# Mutating a minibinder against a cyanobacterial DUF4351 protein

The starting design is a 63-residue minibinder that rests mainly its third helix against the target, a DUF4351 domain-containing protein from Cyanophyceae (possibly just one domain of it). Nothing here is measured: structures and binding effects are all computed.

Target: MAKTLISRDLLQHWLNENVRHAHERGVETGKRQGFKDGQQAGAAFVLQILLEQRLGVLDADLHRWIAELSLSQLCALAVHLPQVTTPADLYAWLKQA

Starting design: SRPFYRALSLKLKAYQGTDSREEKIRNAREALDIIDREIAAGKPSPEVGGKYGAFQILLAAAL

A model of the two together, with the target as the first chain:
Amino acid sequence: MAKTLISRDLLQHWLNENVRHAHERGVETGKRQGFKDGQQAGAAFVLQILLEQRLGVLDADLHRWIAELSLSQLCALAVHLPQVTTPADLYAWLKQA
Amino acid sequence: SRPFYRALSLKLKAYQGTDSREEKIRNAREALDIIDREIAAGKPSPEVGGKYGAFQILLAAAL
């Protein structure tokens, strides 16, 4: 089984399920300008997975802080991930952002 | 949704650890191209936006 197909299909399935659940939890899924809100939310969600893979479960304050970053900040943090090896590295970046 | 998230995180660790940087970049760009065509073919939505943002992060992390 090709790793490319498995990874892409798995992420697509997971993202579809999470957007559906966000609608059920009262996220603004019905807004006409919802593409941008969804874009920021999806970006934050994946970045949090990548951070947890590196650092373990993030505390609630860090999780909330990342969830509120703009899309451009989320992308910048994603590029910075190689330098993030401890929670202190993450806090340092967030304080400068 | 927490059991699903945990399972997905474990699978991502297993599979992404073996993909080369170039494969990760190619996969993310292909996914963004597919979603660009979905947007062009229909209305953008929060779901389409979420997929787009997700793959933007995966691309950024691989670069």

Residues are the binder's unless identified as the target's. On helix 3, I57 sits among target A43, V46, L47, L74, C75 and A78, with A54 and L58 also against target V46. Q56 and K51 hydrogen-bond to target Q39 and N16, respectively. I39, P44, V48 and Y52 gather around target F35, while helix 1 reaches target F45 and I6 through Y5 and Y15.

Each trial is compared with the parent, the best design so far.

## I39→Y + G49→Q

By your best estimate, does I39→Y + G49→Q strengthen, weaken or preserve binding? It weakens it, by this estimate.

Q49 hydrogen-bonds to the backbone of target G38, which glycine only grazed. But Y39, on helix 2, gives up isoleucine's hold on target F35, as does V48 in the shifted pose. Losing that nonpolar packing may outweigh the new bond.

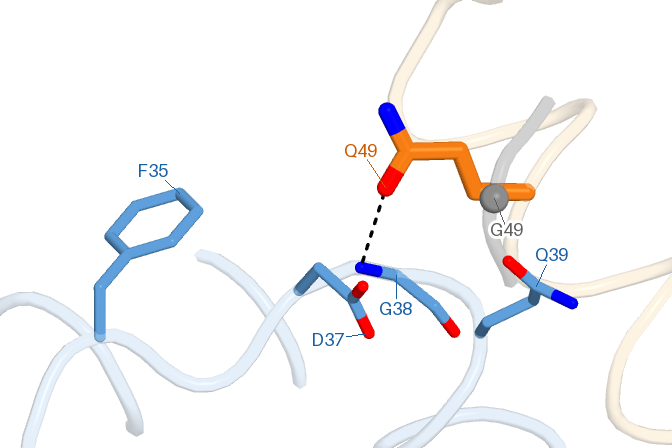
G49→Q near target F35, G38 and Q39, with the old side chain gray, the new one orange and target residues blue. Only one of the repeated predictions is pictured each time, with dashes for its possible hydrogen bonds; the text follows the consensus of the predictions, so the two can differ.

## F4→Q + L12→G

Would F4→Q + L12→G be expected to mature affinity? No, predicted affinity stays flat.

Position 4 has no lasting target contact either way, and L12 only brushed target L11 and I49. The pose moves, but these helix 1 side chains apparently contribute little to the starting interface.

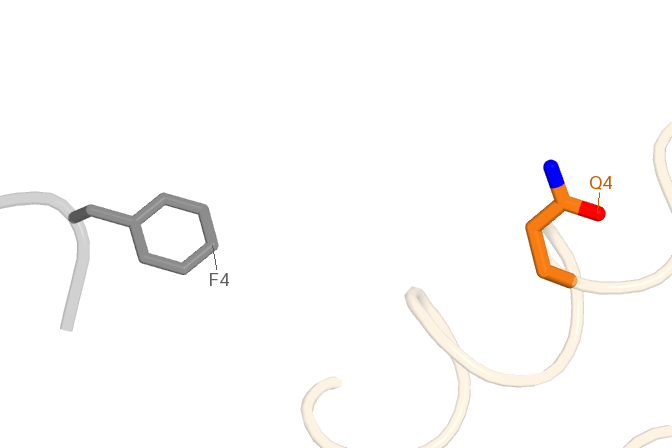
F4→Q, with the old binder laid onto the new pose and no target residue close enough to draw.

## G49→Q + Y52→K

Could you tell me whether G49→Q + Y52→K improves predicted affinity? Yes, it improves, and this variant becomes the parent.

Q49 now lies against target F35 and Q39, while position 52 moves from target F35 to Q39, a plausibly better neighbor for flexible, polar lysine. The binder resettles: I39 and V48 leave target F35, but L8 meets target L15 and S9 hydrogen-bonds to target Q12. Since G49→Q fared poorly with I39→Y, its companion evidently matters.

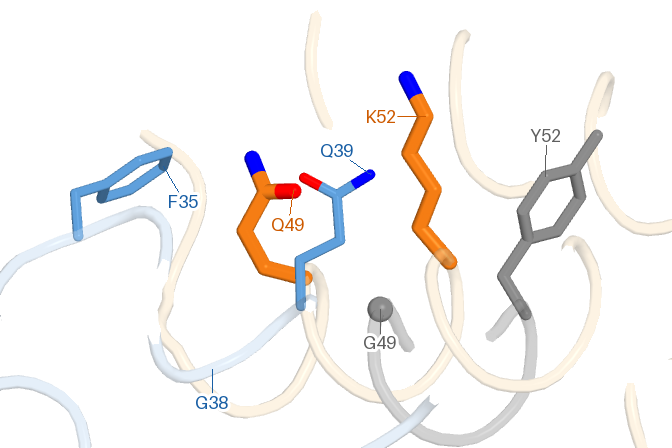
G49→Q + Y52→K beside target F35, G38 and Q39.

## K51→E + L58→M

Is the K51→E + L58→M variant predicted to bind more strongly? No, it appears to bind far more weakly.

In the parent, K51 rests on target W14 and L15; the shorter, negatively charged glutamate holds neither. M58 merely skims target V46, where leucine packed against both V46 and L50. The pose shifts, and either loss could be responsible.

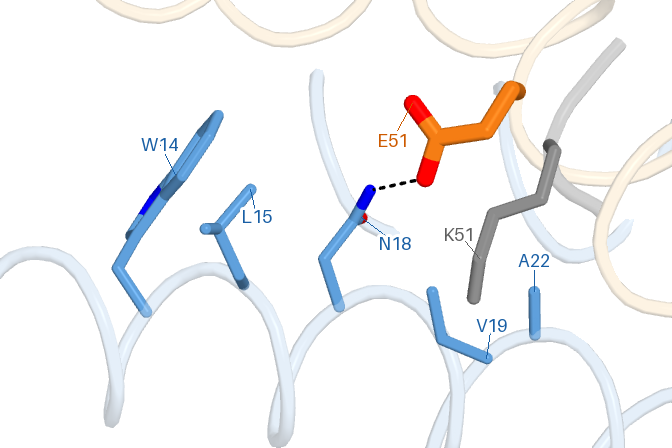
K51→E near target W14, L15 and N18.

## Q16→Y + G50→L

Does the modelled binder bind better with Q16→Y + G50→L? No, worse.

Y16 trades target R8 for L11. L50 presses on target V19, H23, G38, A41 and G42, where glycine made only glancing contact. That bulk may push the binder out of place, as L8 and S9 lose their target partners.

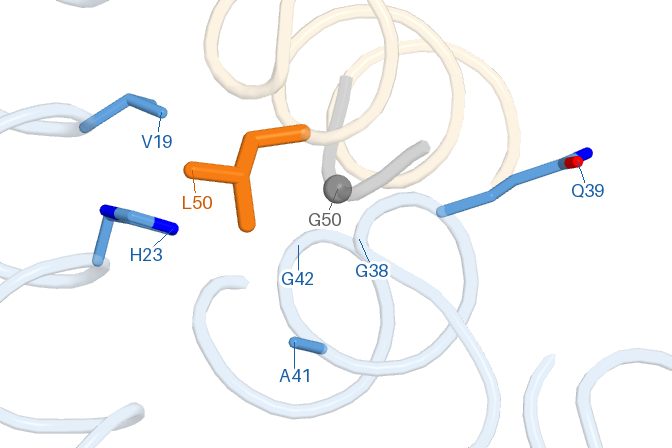
G50→L among target V19, H23, G38, A41 and G42.

## G53→D + Q56→F

Is G53→D + Q56→F predicted to improve binding, or is it a liability? It's a severe liability.

No reliable pose emerges, so the new contacts are unknown. G53 lay close to target Q39, G42 and A43, probably leaving little room for a charged group, and phenylalanine cannot reproduce Q56's hydrogen bond to target Q39.

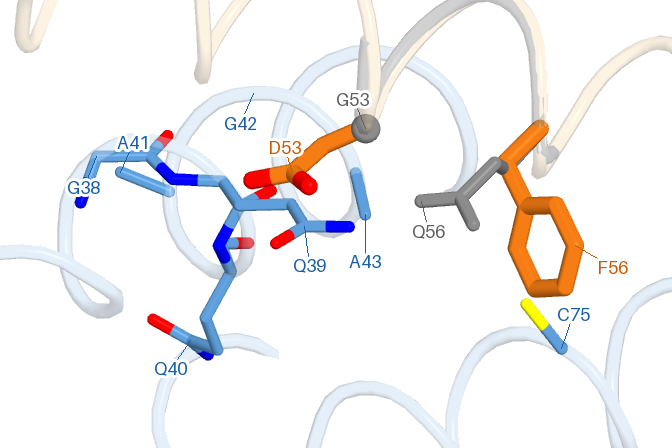
G53→D + Q56→F laid onto the parent's pose, near target Q39, G42 and A43.

## F55→H + Q56→P

What is your estimate for binding with F55→H + Q56→P? It weakens greatly, by this estimate.

Again the binder cannot be placed with confidence. F55 had no consistent target contact in this parent. Proline removes the side chain that bonds to target Q39 and may also distort helix 3.

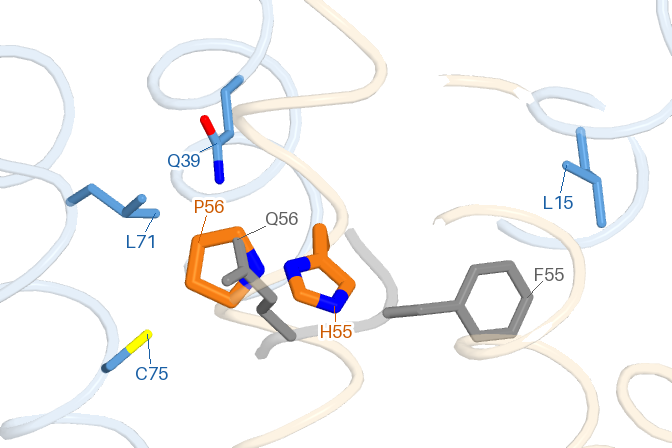
F55→H + Q56→P laid onto the parent's pose, near target L15, Q39 and L71.

## A54→L + Q56→L

Would A54→L + Q56→L count as affinity-maturing? No, it sharply erodes predicted affinity.

L54 keeps target V46 but exchanges target W14 for L15, and L56 touches target L71 instead of bonding to Q39. Q49 picks up a bond to target Q39, yet helix 1 loses packing as the pose moves. Greasier side chains seem no substitute for the original fit.

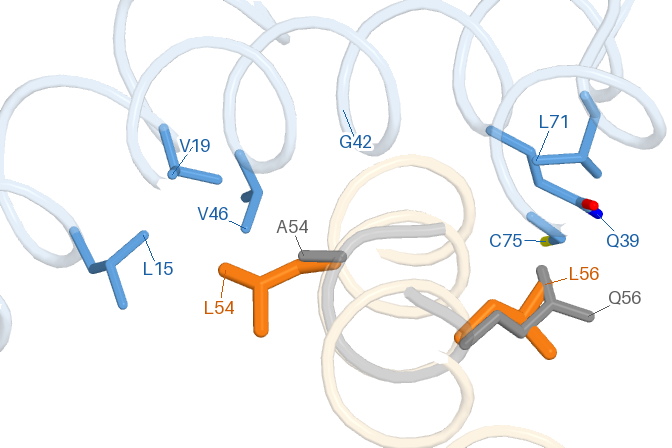
A54→L + Q56→L with target L15, Q39, V46 and L71.

## L12→D + A54→Y

Can you say whether L12→D + A54→Y improves affinity? No, predicted affinity drops steeply.

In this parent, L12 nestles against target L11, Q12 and L15; aspartate, poorly suited to leucine neighbors, loses them. Y54 retains target V46 but not W14, and the binder shifts, suggesting the ring is too large for alanine's place.

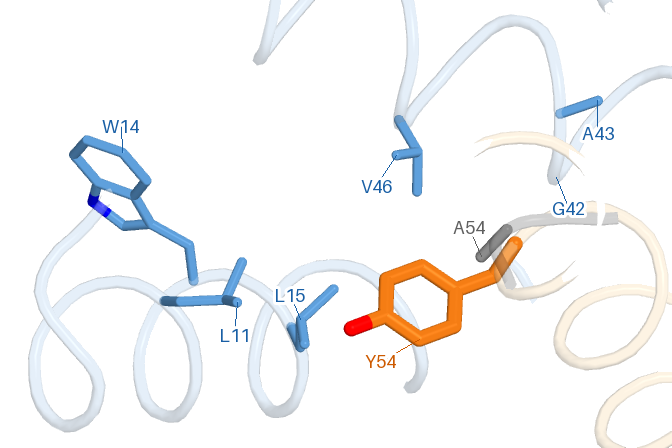
A54→Y near target W14, L15 and V46.

## S20→D + G50→A

Is the S20→D + G50→A variant expected to bind more strongly? No, it appears comparable.

Loop position 20 stays clear of the target. A50 gains packing on target W14, while P46 loses target V27. A methyl group seems to fit at position 50, without evident benefit.

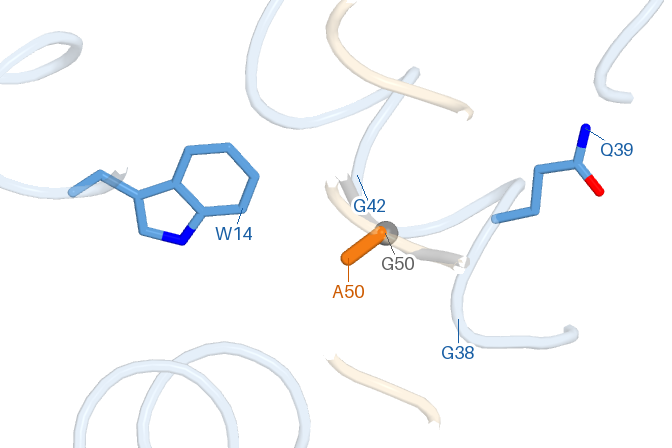
G50→A beside target W14, G38, Q39 and G42.

## K13→I + K52→G

Is binding predicted to be better with K13→I + K52→G? No, much worse.

I13 loses lysine's light touch on target Q12, and G52 has no side chain to lay on target Q39. The pose changes, separating Q16 from target R8. Glycine may also loosen helix 3.

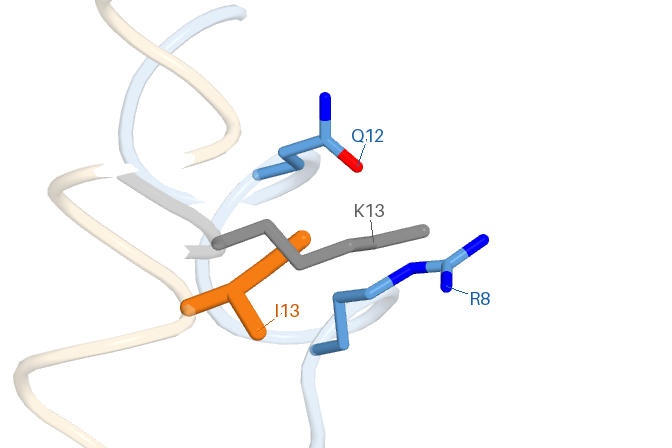
K13→I near target R8 and Q12.

## K13→Q + P44→N

Does K13→Q + P44→N help binding, or is it a liability? It improves predicted binding, and both mutations pass into a new parent.

Q13 still just grazes target Q12, and N44, in the loop before helix 3, lies on target F35 as proline did. P46 gains target G34 but loses V27, and Y5 leaves target V19. These modest differences do not clearly explain the gain.

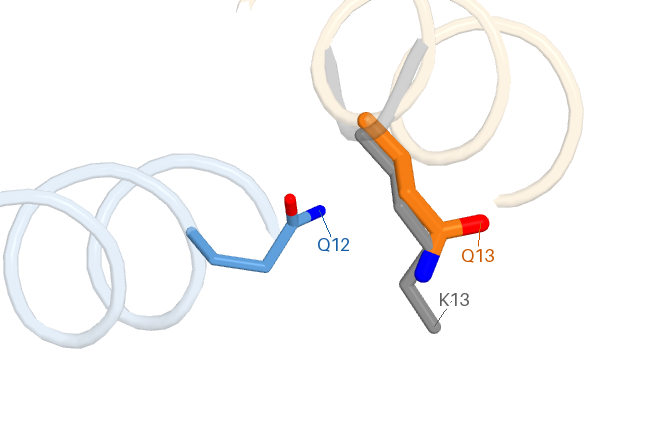
K13→Q beside target Q12.

## Q16→H + N44→E

Would you estimate that Q16→H + N44→E strengthens, weakens or preserves binding? It weakens it greatly, by this estimate.

E44 still meets target F35, but H16 lets go of target R8. In the altered pose, L8 loses target L15, and S9 and L12 lose target Q12. A loosened helix 1 is a plausible cause, though either mutation could trigger it.

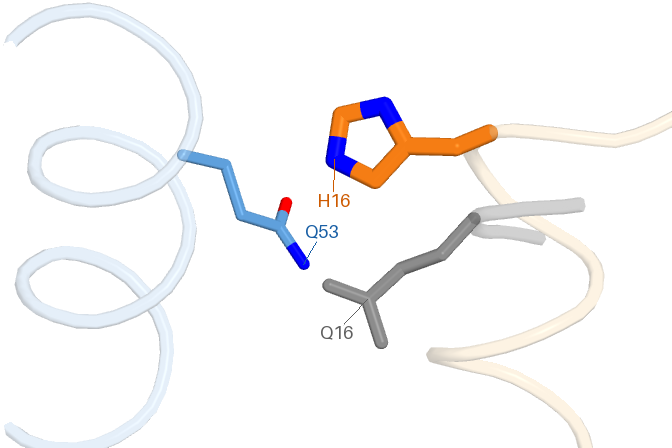
Q16→H, with the old binder laid onto the new pose and target Q53 drawn.

## E47→N + A54→I

Should E47→N + A54→I be expected to mature affinity? No, it erodes predicted affinity.

Position 47 remains at the fringe, by target N18 and V19. I54 adds target G42 to alanine's partners, W14 and V46, but helix 1 loses packing on target R8, Q12 and L15. Extra bulk may compromise the fit nearby.

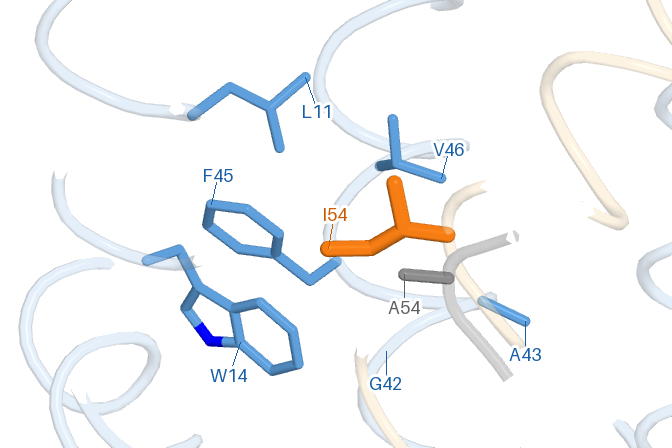
A54→I among target W14, G42 and V46.

## L12→W + Q49→K

Could you tell me whether L12→W + Q49→K improves affinity? No, predicted affinity drops.

W12 keeps leucine's partners and adds a hydrogen bond to the backbone of target R8. However, K49 holds target Q39 without F35, N44 also leaves target F35, and P46 leaves target G34. Losses at that end may outweigh tryptophan's gains.

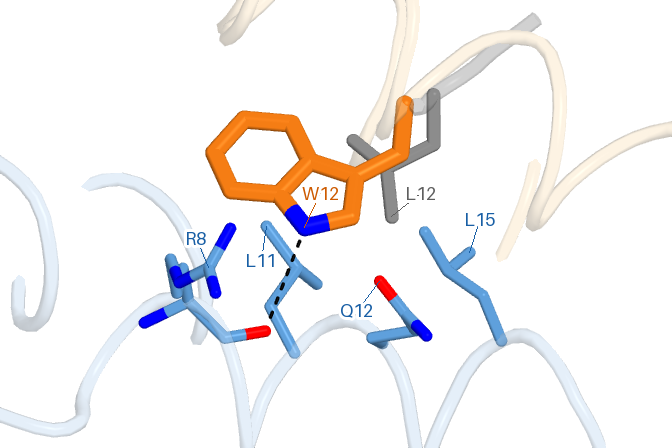
L12→W against target R8, L11, Q12 and L15.

## Y5→L + L12→I

Is the Y5→L + L12→I variant predicted to bind more strongly? No, it appears comparable.

L5 gives up tyrosine's contact with target N18 and only brushes target L15, which L8 loses. I12 drops target Q12 but keeps L11 and L15, perhaps the contacts that matter most at this position.

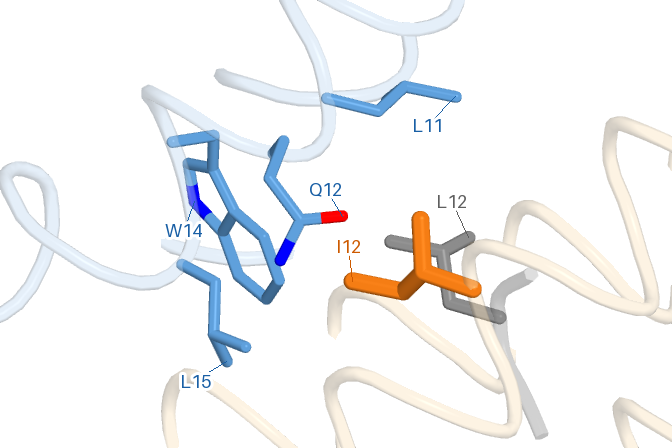
L12→I beside target L11, Q12 and L15.

## S45→Q + A60→K

Does the binder do better with S45→Q + A60→K? No, predicted binding is worse.

Loop position 45 skims target F35 either way. K60 packs against target C75 and V79, which alanine hardly reached. A charge may be unwelcome on that nonpolar patch, but the contacts alone do not account for the decline.

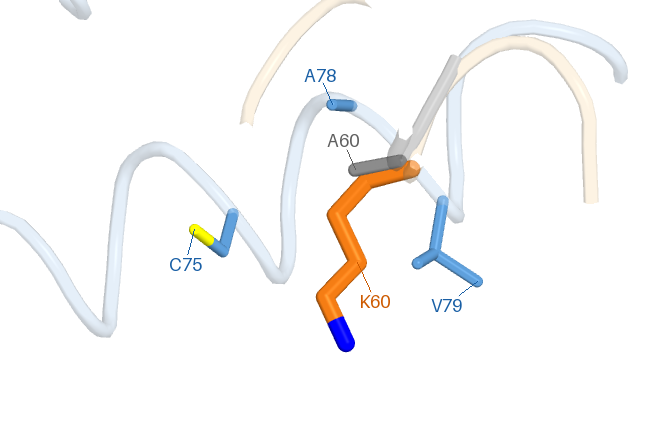
A60→K near target C75, A78 and V79.

## E47→H + K51→P

Is E47→H + K51→P expected to help binding, or is it a liability? It's a liability.

H47 reaches target A22, while P51 keeps target L15 but loses W14. Proline may strain helix 3, which would fit N44 and P46 slipping off target F35 and G34, respectively.

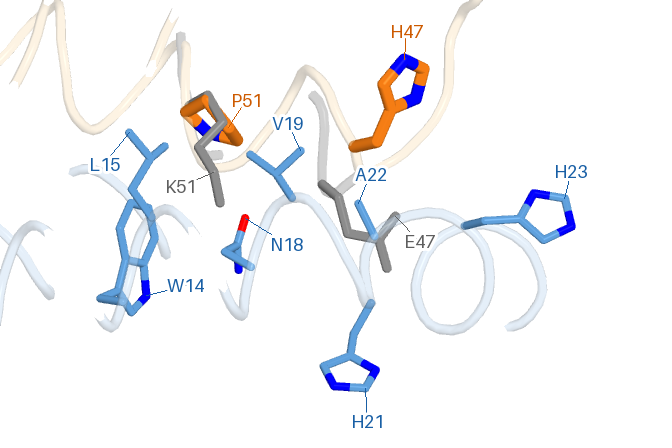
E47→H + K51→P near target W14, L15 and A22.

## K51→R + A54→P

What is your best estimate of binding with K51→R + A54→P? It weakens markedly, by this estimate.

R51 hydrogen-bonds to the backbone of target L15 but abandons target W14. P54 touches target W14, G42 and V46, though a mid-helix proline probably disturbs the backbone. Helix 1 also loses contacts with target Q12 and L15.

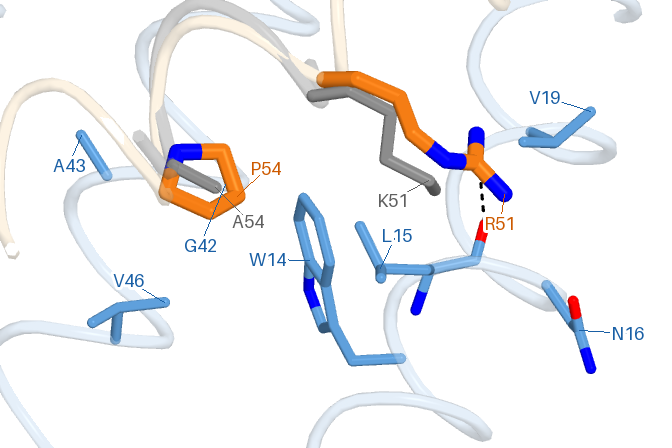
K51→R + A54→P with target W14, L15, G42 and V46.

## The final design

The best design carries K13→Q + P44→N + G49→Q + Y52→K. It is predicted to bind far better than the start, with a confidently modelled interface.

Final design: SRPFYRALSLKLQAYQGTDSREEKIRNAREALDIIDREIAAGKNSPEVQGKKGAFQILLAAAL

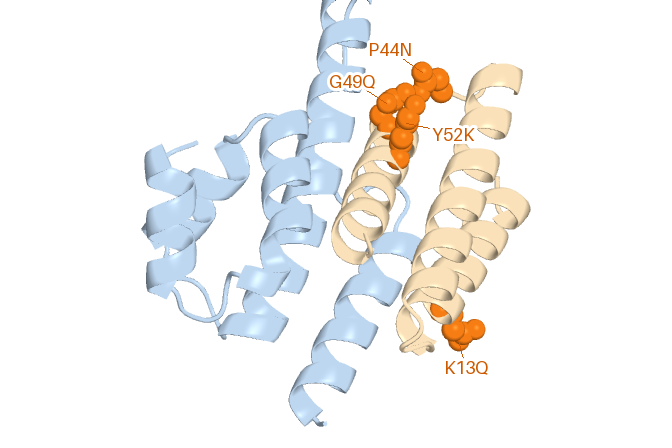
The final complex, with the target pale blue, the binder pale orange and side chains that differ from the start as orange spheres.

## What this target wants

The predictions favor a close-fitting helix 3. Its nonpolar anchor is I57, never mutated here, among target A43, V46, L47, L74, C75 and A78, supported by L58 on target V46 and L50. They also favor alanine at 54, lysine at 51 along target W14 and L15, and glutamine at 56 bonding to target Q39. Every variant replacing one of those three fares worse, although mutations always come in pairs, so individual effects remain inferences.

Around target F35, the favored arrangement is N44, P46 and Q49, with lysine at 52 nearby. On helix 1, it is leucine or isoleucine at 12 for target L11 and L15, S9 bonding to target Q12, and glutamine at 13 and at 16, the latter against target R8.

The predictions argue against bulk at 50 and 54, proline at 51, 54 or 56, glycine at 52, and negative charge at 12, 44, 51 or 53. A new contact often comes with losses elsewhere, so they favor side chains that keep both helices seated.